Design review of a minibinder against a head-tail adaptor protein

Target, a head-tail adaptor protein or one domain of it: MVLMDFIILKYDKTGTNDIGQPVYGHRESVTFSGWLDMLSGDERDSKAISASSSHVIITPDTTIAITNADRIMANGTVYEVTFVDNPVNIDHHLEIYLKVVS

Starting minibinder, 72 residues: QLSPAQRRLRRLIAEVRRAGRDDALREEVFRRFYEAGPVFENVPEVLEALSAESPEYGRSFLRFYRRQRRAQ

The site lay on the target's strands and neighboring loops. Target M1, W35, V56, I58 and P60 offered a largely hydrophobic surface, accompanied by target H92 and H93 and the acidic D37, E43, D85 and E95. The binder met it mainly with helices 3 and 4. All structures and effects on binding described here were computed estimates, not measurements.

1. The first mutant was D23->P/V43->P/L62->F. In the starting binder, D23 in helix 2 had no lasting target contact, V43 in helix 3 rested on target H93, and L62 in helix 4 lay against target M1 and I58. This variant was predicted to gain affinity and became the current lead, with all three replacements carried forward. P23 stayed out of the interface, P43 still met target H93, and F62 extended its reach to target D37 and V56. Binder P44 also picked up target I58, binder L47 reached target M1, and binder R66 hydrogen-bonded to the backbone of target M38. The larger aromatic ring plausibly covered the hydrophobic surface better, although its contribution was not separated from that of the prolines.

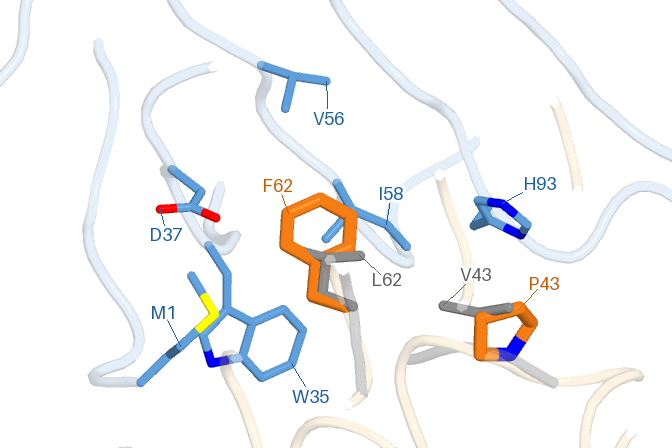
L62->F and V43->P near target M1, W35, D37, V56, I58 and H93, with old side chains gray, new ones orange and target residues blue. Each close-up shows one of several predicted models, with close polar atoms joined by dashes; the discussion ignores those that don't recur across predictions.

2. E48->Y/R66->P changed a residue in each contacting helix. Binder E48 had leaned on target W35, while R66 had formed salt bridges with target D37 and E43 and contacted target V56 and the M38 backbone. The mutant was predicted to be a far worse binder than the current lead. No reliable bound arrangement emerged. Proline could supply neither arginine's charge nor its hydrogen bonds, and it may also have distorted helix 4. The tyrosine's effect remained unknown.

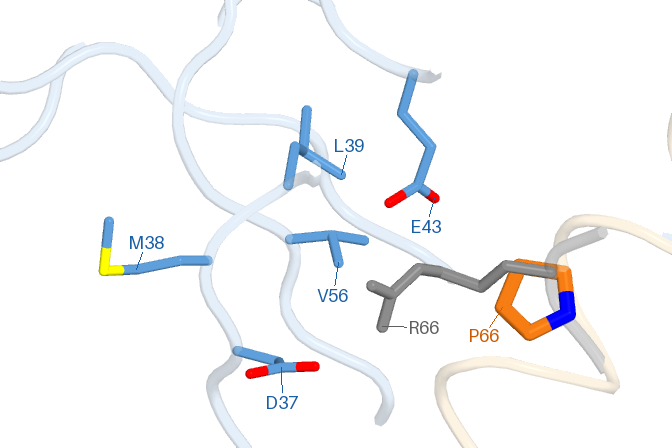
R66->P, overlaid on the earlier pose, near target D37, M38, E43 and V56.

3. R59->K/F62->R/Y65->L fell entirely within helix 4. R59 had touched target M1, F62 had covered target M1, D37, V56 and I58, and Y65 had hydrogen-bonded to target H93 and E95. The computed verdict on this mutant: probably a much worse binder. It could not be placed on the target with confidence. Likely causes were a charge forced against a mostly nonpolar patch and the loss of the tyrosine hydroxyl.

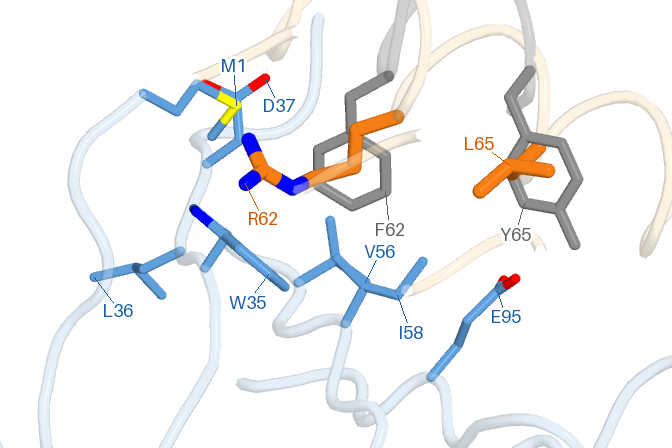
F62->R and Y65->L, overlaid on the earlier pose, near target M1, D37, V56, I58 and E95.

4. In E41->D/S51->T/F62->D, the binder's loop residue E41 had only grazed target H92, S51 in helix 3 had hydrogen-bonded to the backbone of target M1, and F62 had occupied the hydrophobic patch. Once these replacements were introduced, the modelled interaction weakened sharply. The complex was too uncertain to show new contacts. Aspartate is short and costly to bury, which made position 62 the main suspect, though threonine's extra methyl group could also have crowded target M1.

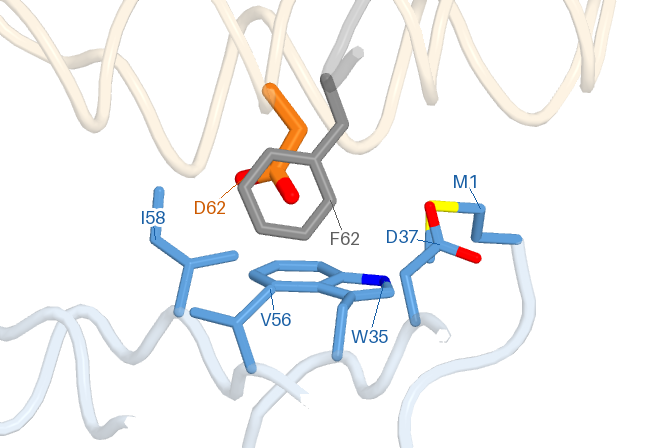
F62->D, overlaid on the earlier pose, near target M1, W35, D37, V56 and I58.

5. L47->Q/F62->L/R63->L altered binder L47, which had sat against target M1 and W35, along with F62 on the hydrophobic patch and R63, a salt-bridge partner of target D37. My read of the prediction: probably a large loss in affinity. No dependable binding mode was found. Leucine at 62 had supported an interface in the starting design, so it seemed insufficient as the sole cause. A polar glutamine beside target W35 and the missing charge at binder position 63 may have added to the damage.

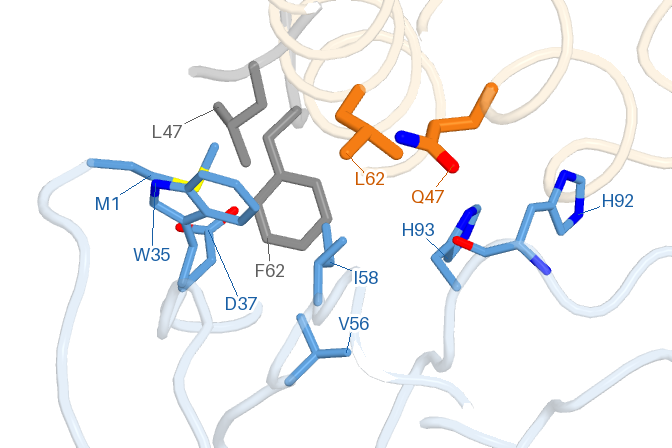
F62->L and L47->Q near target M1, W35, D37, V56 and I58.

6. R59->T/R69->N exchanged two helix 4 arginines for small polar residues. R59 had rested on target M1, and R69 had paired with target D85 and E95 while lying against target P87. With these replacements made, binding was expected to be far poorer. The binder's position became uncertain. Asparagine lacks the length and charge to bridge those carboxylates, a reasonable explanation, although the threonine may have contributed.

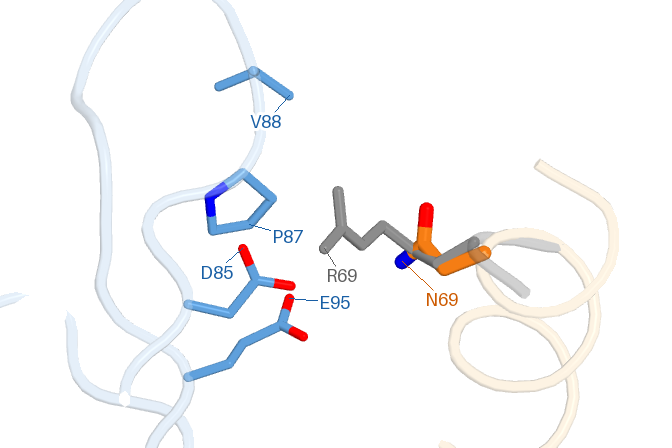
R69->N, overlaid on the earlier pose, near target D85, P87, V88 and E95.

7. F62->E/R70->E put glutamates into helix 4, where F62 had contacted target M1, D37, V56 and I58, and R70 had formed a salt bridge with target E43. The variant was predicted to lose affinity. It adopted a different pose, in which E62 had no stable partner and E70 merely brushed target M1. Repulsion from target D37 and E43, together with the loss of the ring, probably disfavored the original arrangement.

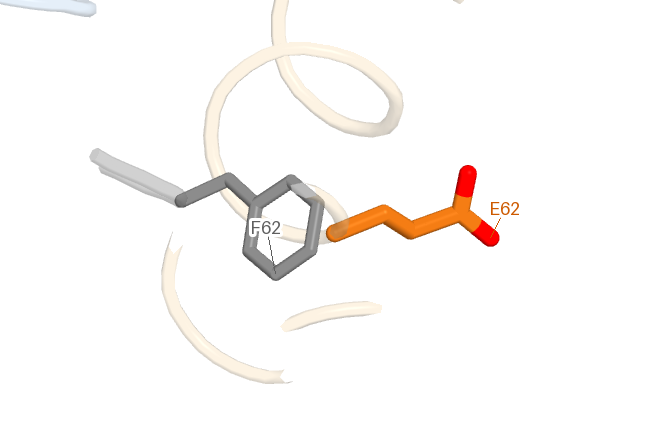
F62->E, with the old binder overlaid on the new pose and no target residue near enough to draw.

8. Q1->G/F62->W combined a replacement at the binder's N-terminus, which had no steady target contact, with one at F62, over target M1, D37, V56 and I58. The mutant was predicted to be about as good a binder as the current lead, and it was not carried forward. G1 remained uninvolved, while W62 kept the phenylalanine's partners and added target W35, L36 and I57. The patch apparently accepted a larger aromatic ring, but broader contact brought no evident benefit.

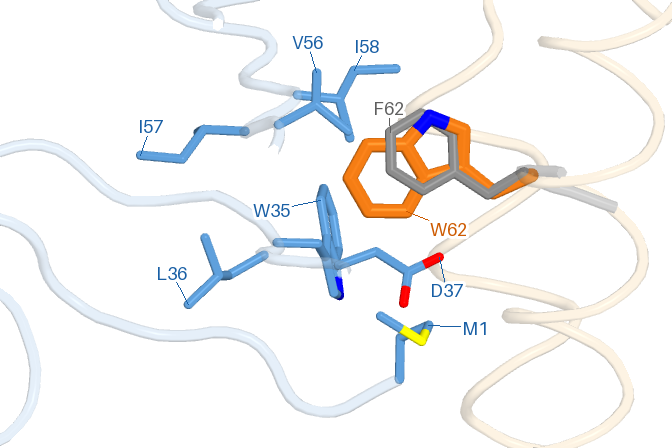
F62->W among target M1, W35, L36, D37, V56, I57 and I58.

9. Next came N42->H/S51->R/R69->T. Binder N42, in the loop, had skimmed target H92, S51 had bonded to the backbone of target M1, and R69 had bridged target D85 and E95. The computed assessment: probably a far worse binder. There was no trustworthy complex to inspect. Threonine would have given up the salt bridges, and arginine may have been too bulky for the serine's place beside target M1.

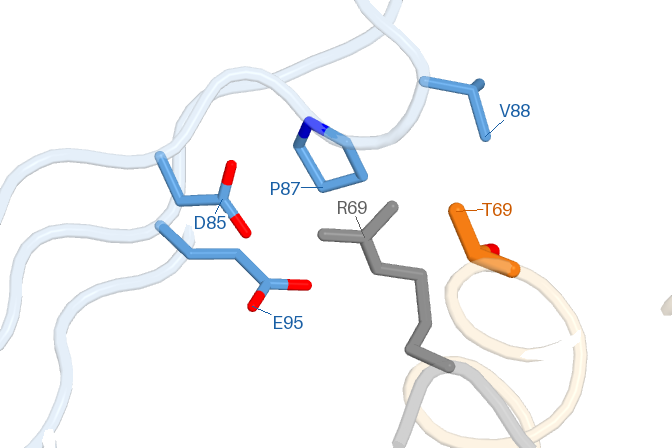
R69->T near target D85, P87, V88 and E95.

10. L47->V/Y65->H shortened two binder side chains. L47 had nestled against target M1 and W35, and Y65 had hydrogen-bonded to target H93 and E95. With the pair introduced, the predicted interaction weakened greatly. No clear docking geometry resulted. Valine may have left a gap in the hydrophobic contact, and histidine may have fallen short of the tyrosine's partners, but these effects could not be told apart.

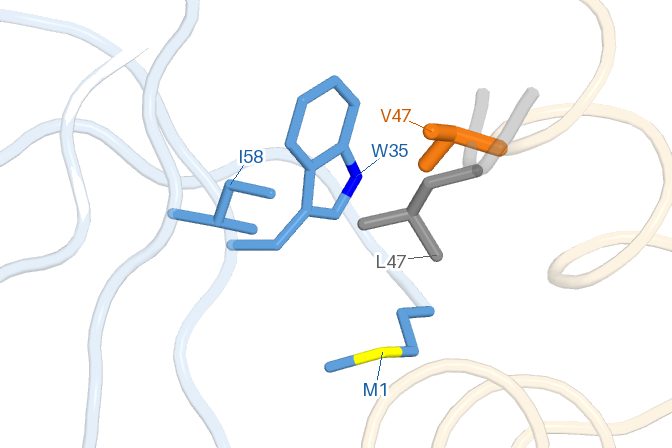
L47->V, overlaid on the earlier pose, near target M1, W35 and I58.

11. N42->L/R70->K replaced binder N42, in marginal contact with target H92, and R70, which had lain along target E43 in a salt bridge. My reading of the computed result: probably a steep drop in affinity. The mutant had no convincing placement on the target. The earlier contacts did not explain so large an effect, since lysine kept the charge and N42 had hardly been engaged.

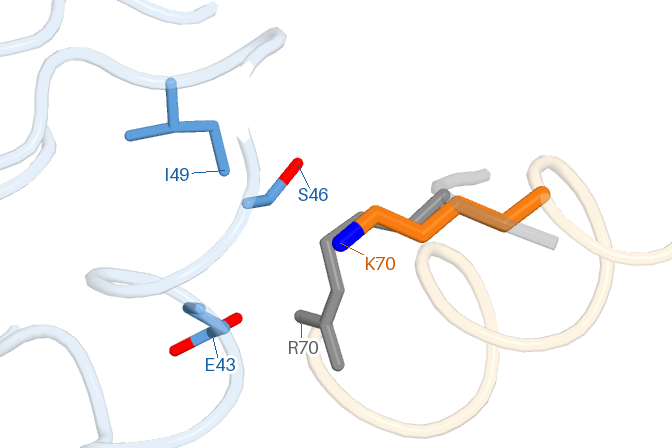
R70->K near target E43, S46 and I49.

12. In E41->Y/P55->L/Y65->K, binder E41 had lightly touched target H92, P55 in helix 4 had shared a backbone hydrogen bond with target M1, and Y65 had bonded to target H93 and E95. Given these changes, binding was predicted to be much poorer. New contacts could not be assigned reliably. Any attraction between lysine and target E95 apparently failed to compensate. The tyrosine ring may have mattered, or proline may have held the binder's backbone in place for target M1.

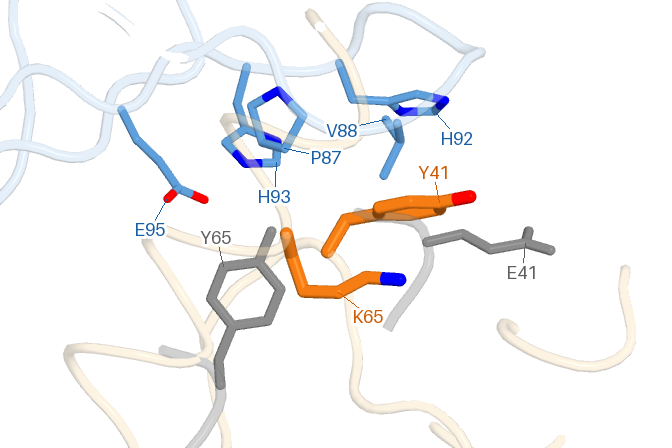
Y65->K and E41->Y, overlaid on the earlier pose, near target P87, V88, H92, H93 and E95.

13. E41->A/R69->K changed binder E41, at the fringe of target H92, and R69, which had paired with target D85 and E95 and rested on target P87. The variant gained predicted affinity and became the current lead, carrying both replacements. A41 still only grazed target H92. K69 preserved the salt bridges and lay against target E95 instead of P87. Together with the asparagine and threonine mutants, this suggested that position 69 needed a positive charge, though either replacement could have produced the gain.

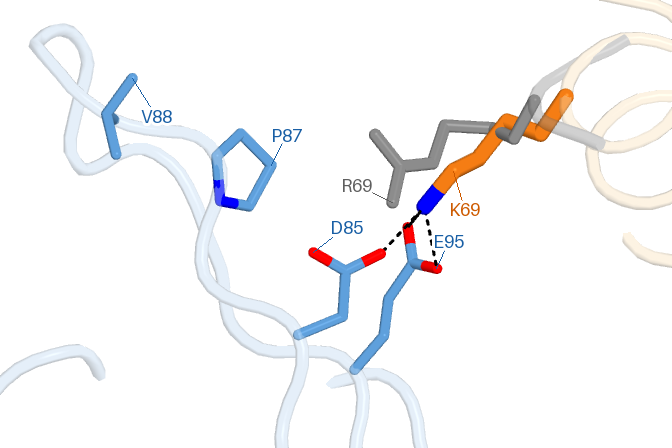
R69->K near target D85, P87, V88 and E95.

14. A41->H/N42->Y/P44->W placed aromatic residues around the start of helix 3. A41 and N42 had scarcely reached target H92, whereas P44 had fitted against target I58, P60 and H93. The mutant was modelled as a worse binder than the current lead. H41 met target V88, Y42 met target H92, and W44 spread over target W35, I58, T59 and P60. Binder E45 also bonded to target H92. However, binder S51 lost its hold on target M1, hydrogen bond included, and touched target W35 instead, while binder K69 no longer lay against target E95. The added bulk seemed to win new contacts at the expense of more useful ones.

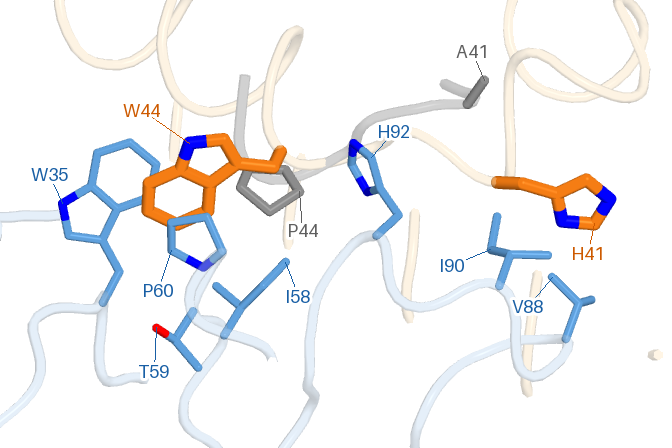
P44->W and A41->H near target W35, I58, T59, P60, V88 and H92.

15. P43->V/F62->L/K69->R restored three starting residues. P43 had touched target H93, F62 had covered target M1, D37, V56 and I58, and K69 had bridged target D85 and E95. The computed verdict: probably a worse binder. V43 kept target H93, and R69 kept the salt bridges and regained target P87, but L62 did not reach target V56. Binder P44 traded target I58 for W35 and H92, binder L47 lost target M1, and binder E45 bonded to target H92. This roughly mirrored the first mutant and supported keeping P43 and F62, without isolating either.

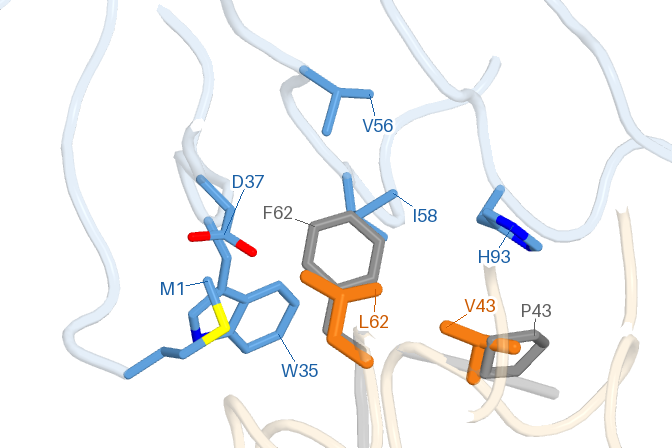
F62->L and P43->V near target M1, D37, V56, I58 and H93.

16. Q1->G/A41->E/L47->I involved the binder's uninvolved Q1, A41 at the edge of target H92, and L47 against target M1 and W35. Once these were introduced, the predicted interaction strengthened, and the mutant became the current lead. G1 made no lasting contact, E41 just brushed target D91, and I47 kept target W35 while exchanging target M1 for I58. Isoleucine's branching may have suited that surface better while retaining the bulk that valine lacked. It was the most plausible contributor, but it was never tested alone.

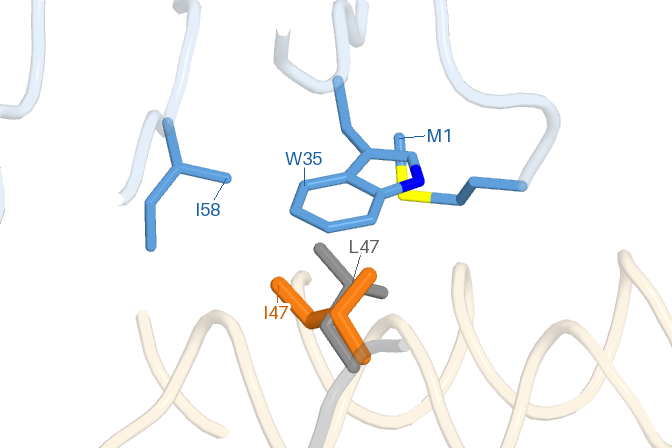
L47->I near target M1, W35 and I58.

Mutant 16 was the best design overall and was predicted to bind far better than the start. Position 41 had returned to glutamate, leaving the net replacements Q1->G/D23->P/V43->P/L47->I/L62->F/R69->K, and its interface was modelled with confidence.

Final minibinder: GLSPAQRRLRRLIAEVRRAGRDPALREEVFRRFYEAGPVFENPPEVIEALSAESPEYGRSFFRFYRRQKRAQ

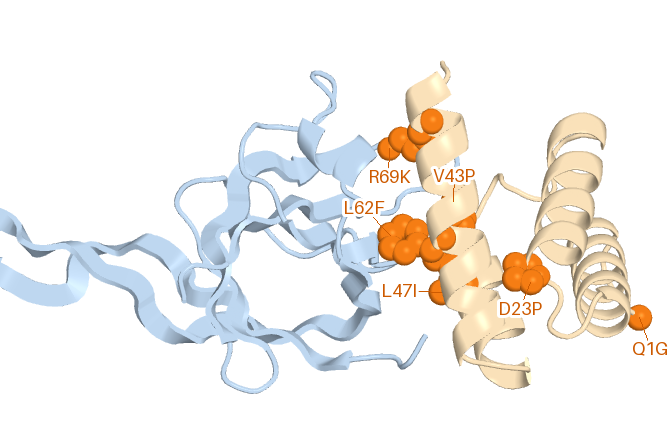
The whole final complex, with the target pale blue, the binder pale orange and side chains that differ from the start as orange spheres.

The predictions favored a hydrophobic center built on an aromatic residue at binder position 62, either phenylalanine or tryptophan, over target M1, V56 and I58. The best design supported it with isoleucine at 47 against target W35 and I58, E48 on target W35, and compact prolines at 43 and 44 by target H93. Binder S51 and P55 held the backbone of target M1, with binder R59 alongside, and binder Y65 hydrogen-bonded to target E95.

Around that center, the predictions favored long, positive side chains on binder helix 4: R63 for target D37, R66 for target D37 and E43, R70 for target E43, and lysine or arginine at 69 for target D85 and E95. They disfavored mutants with a charge at 62, a smaller or polar residue at 47, proline at 66, substitutes for Y65, or added bulk at 51 or across 41, 42 and 44. Mutants that removed the positive charges also fared poorly, as did one that paired lysine at 70 with leucine at 42. Because every mutant combined replacements, these preferences remained inferences about individual positions.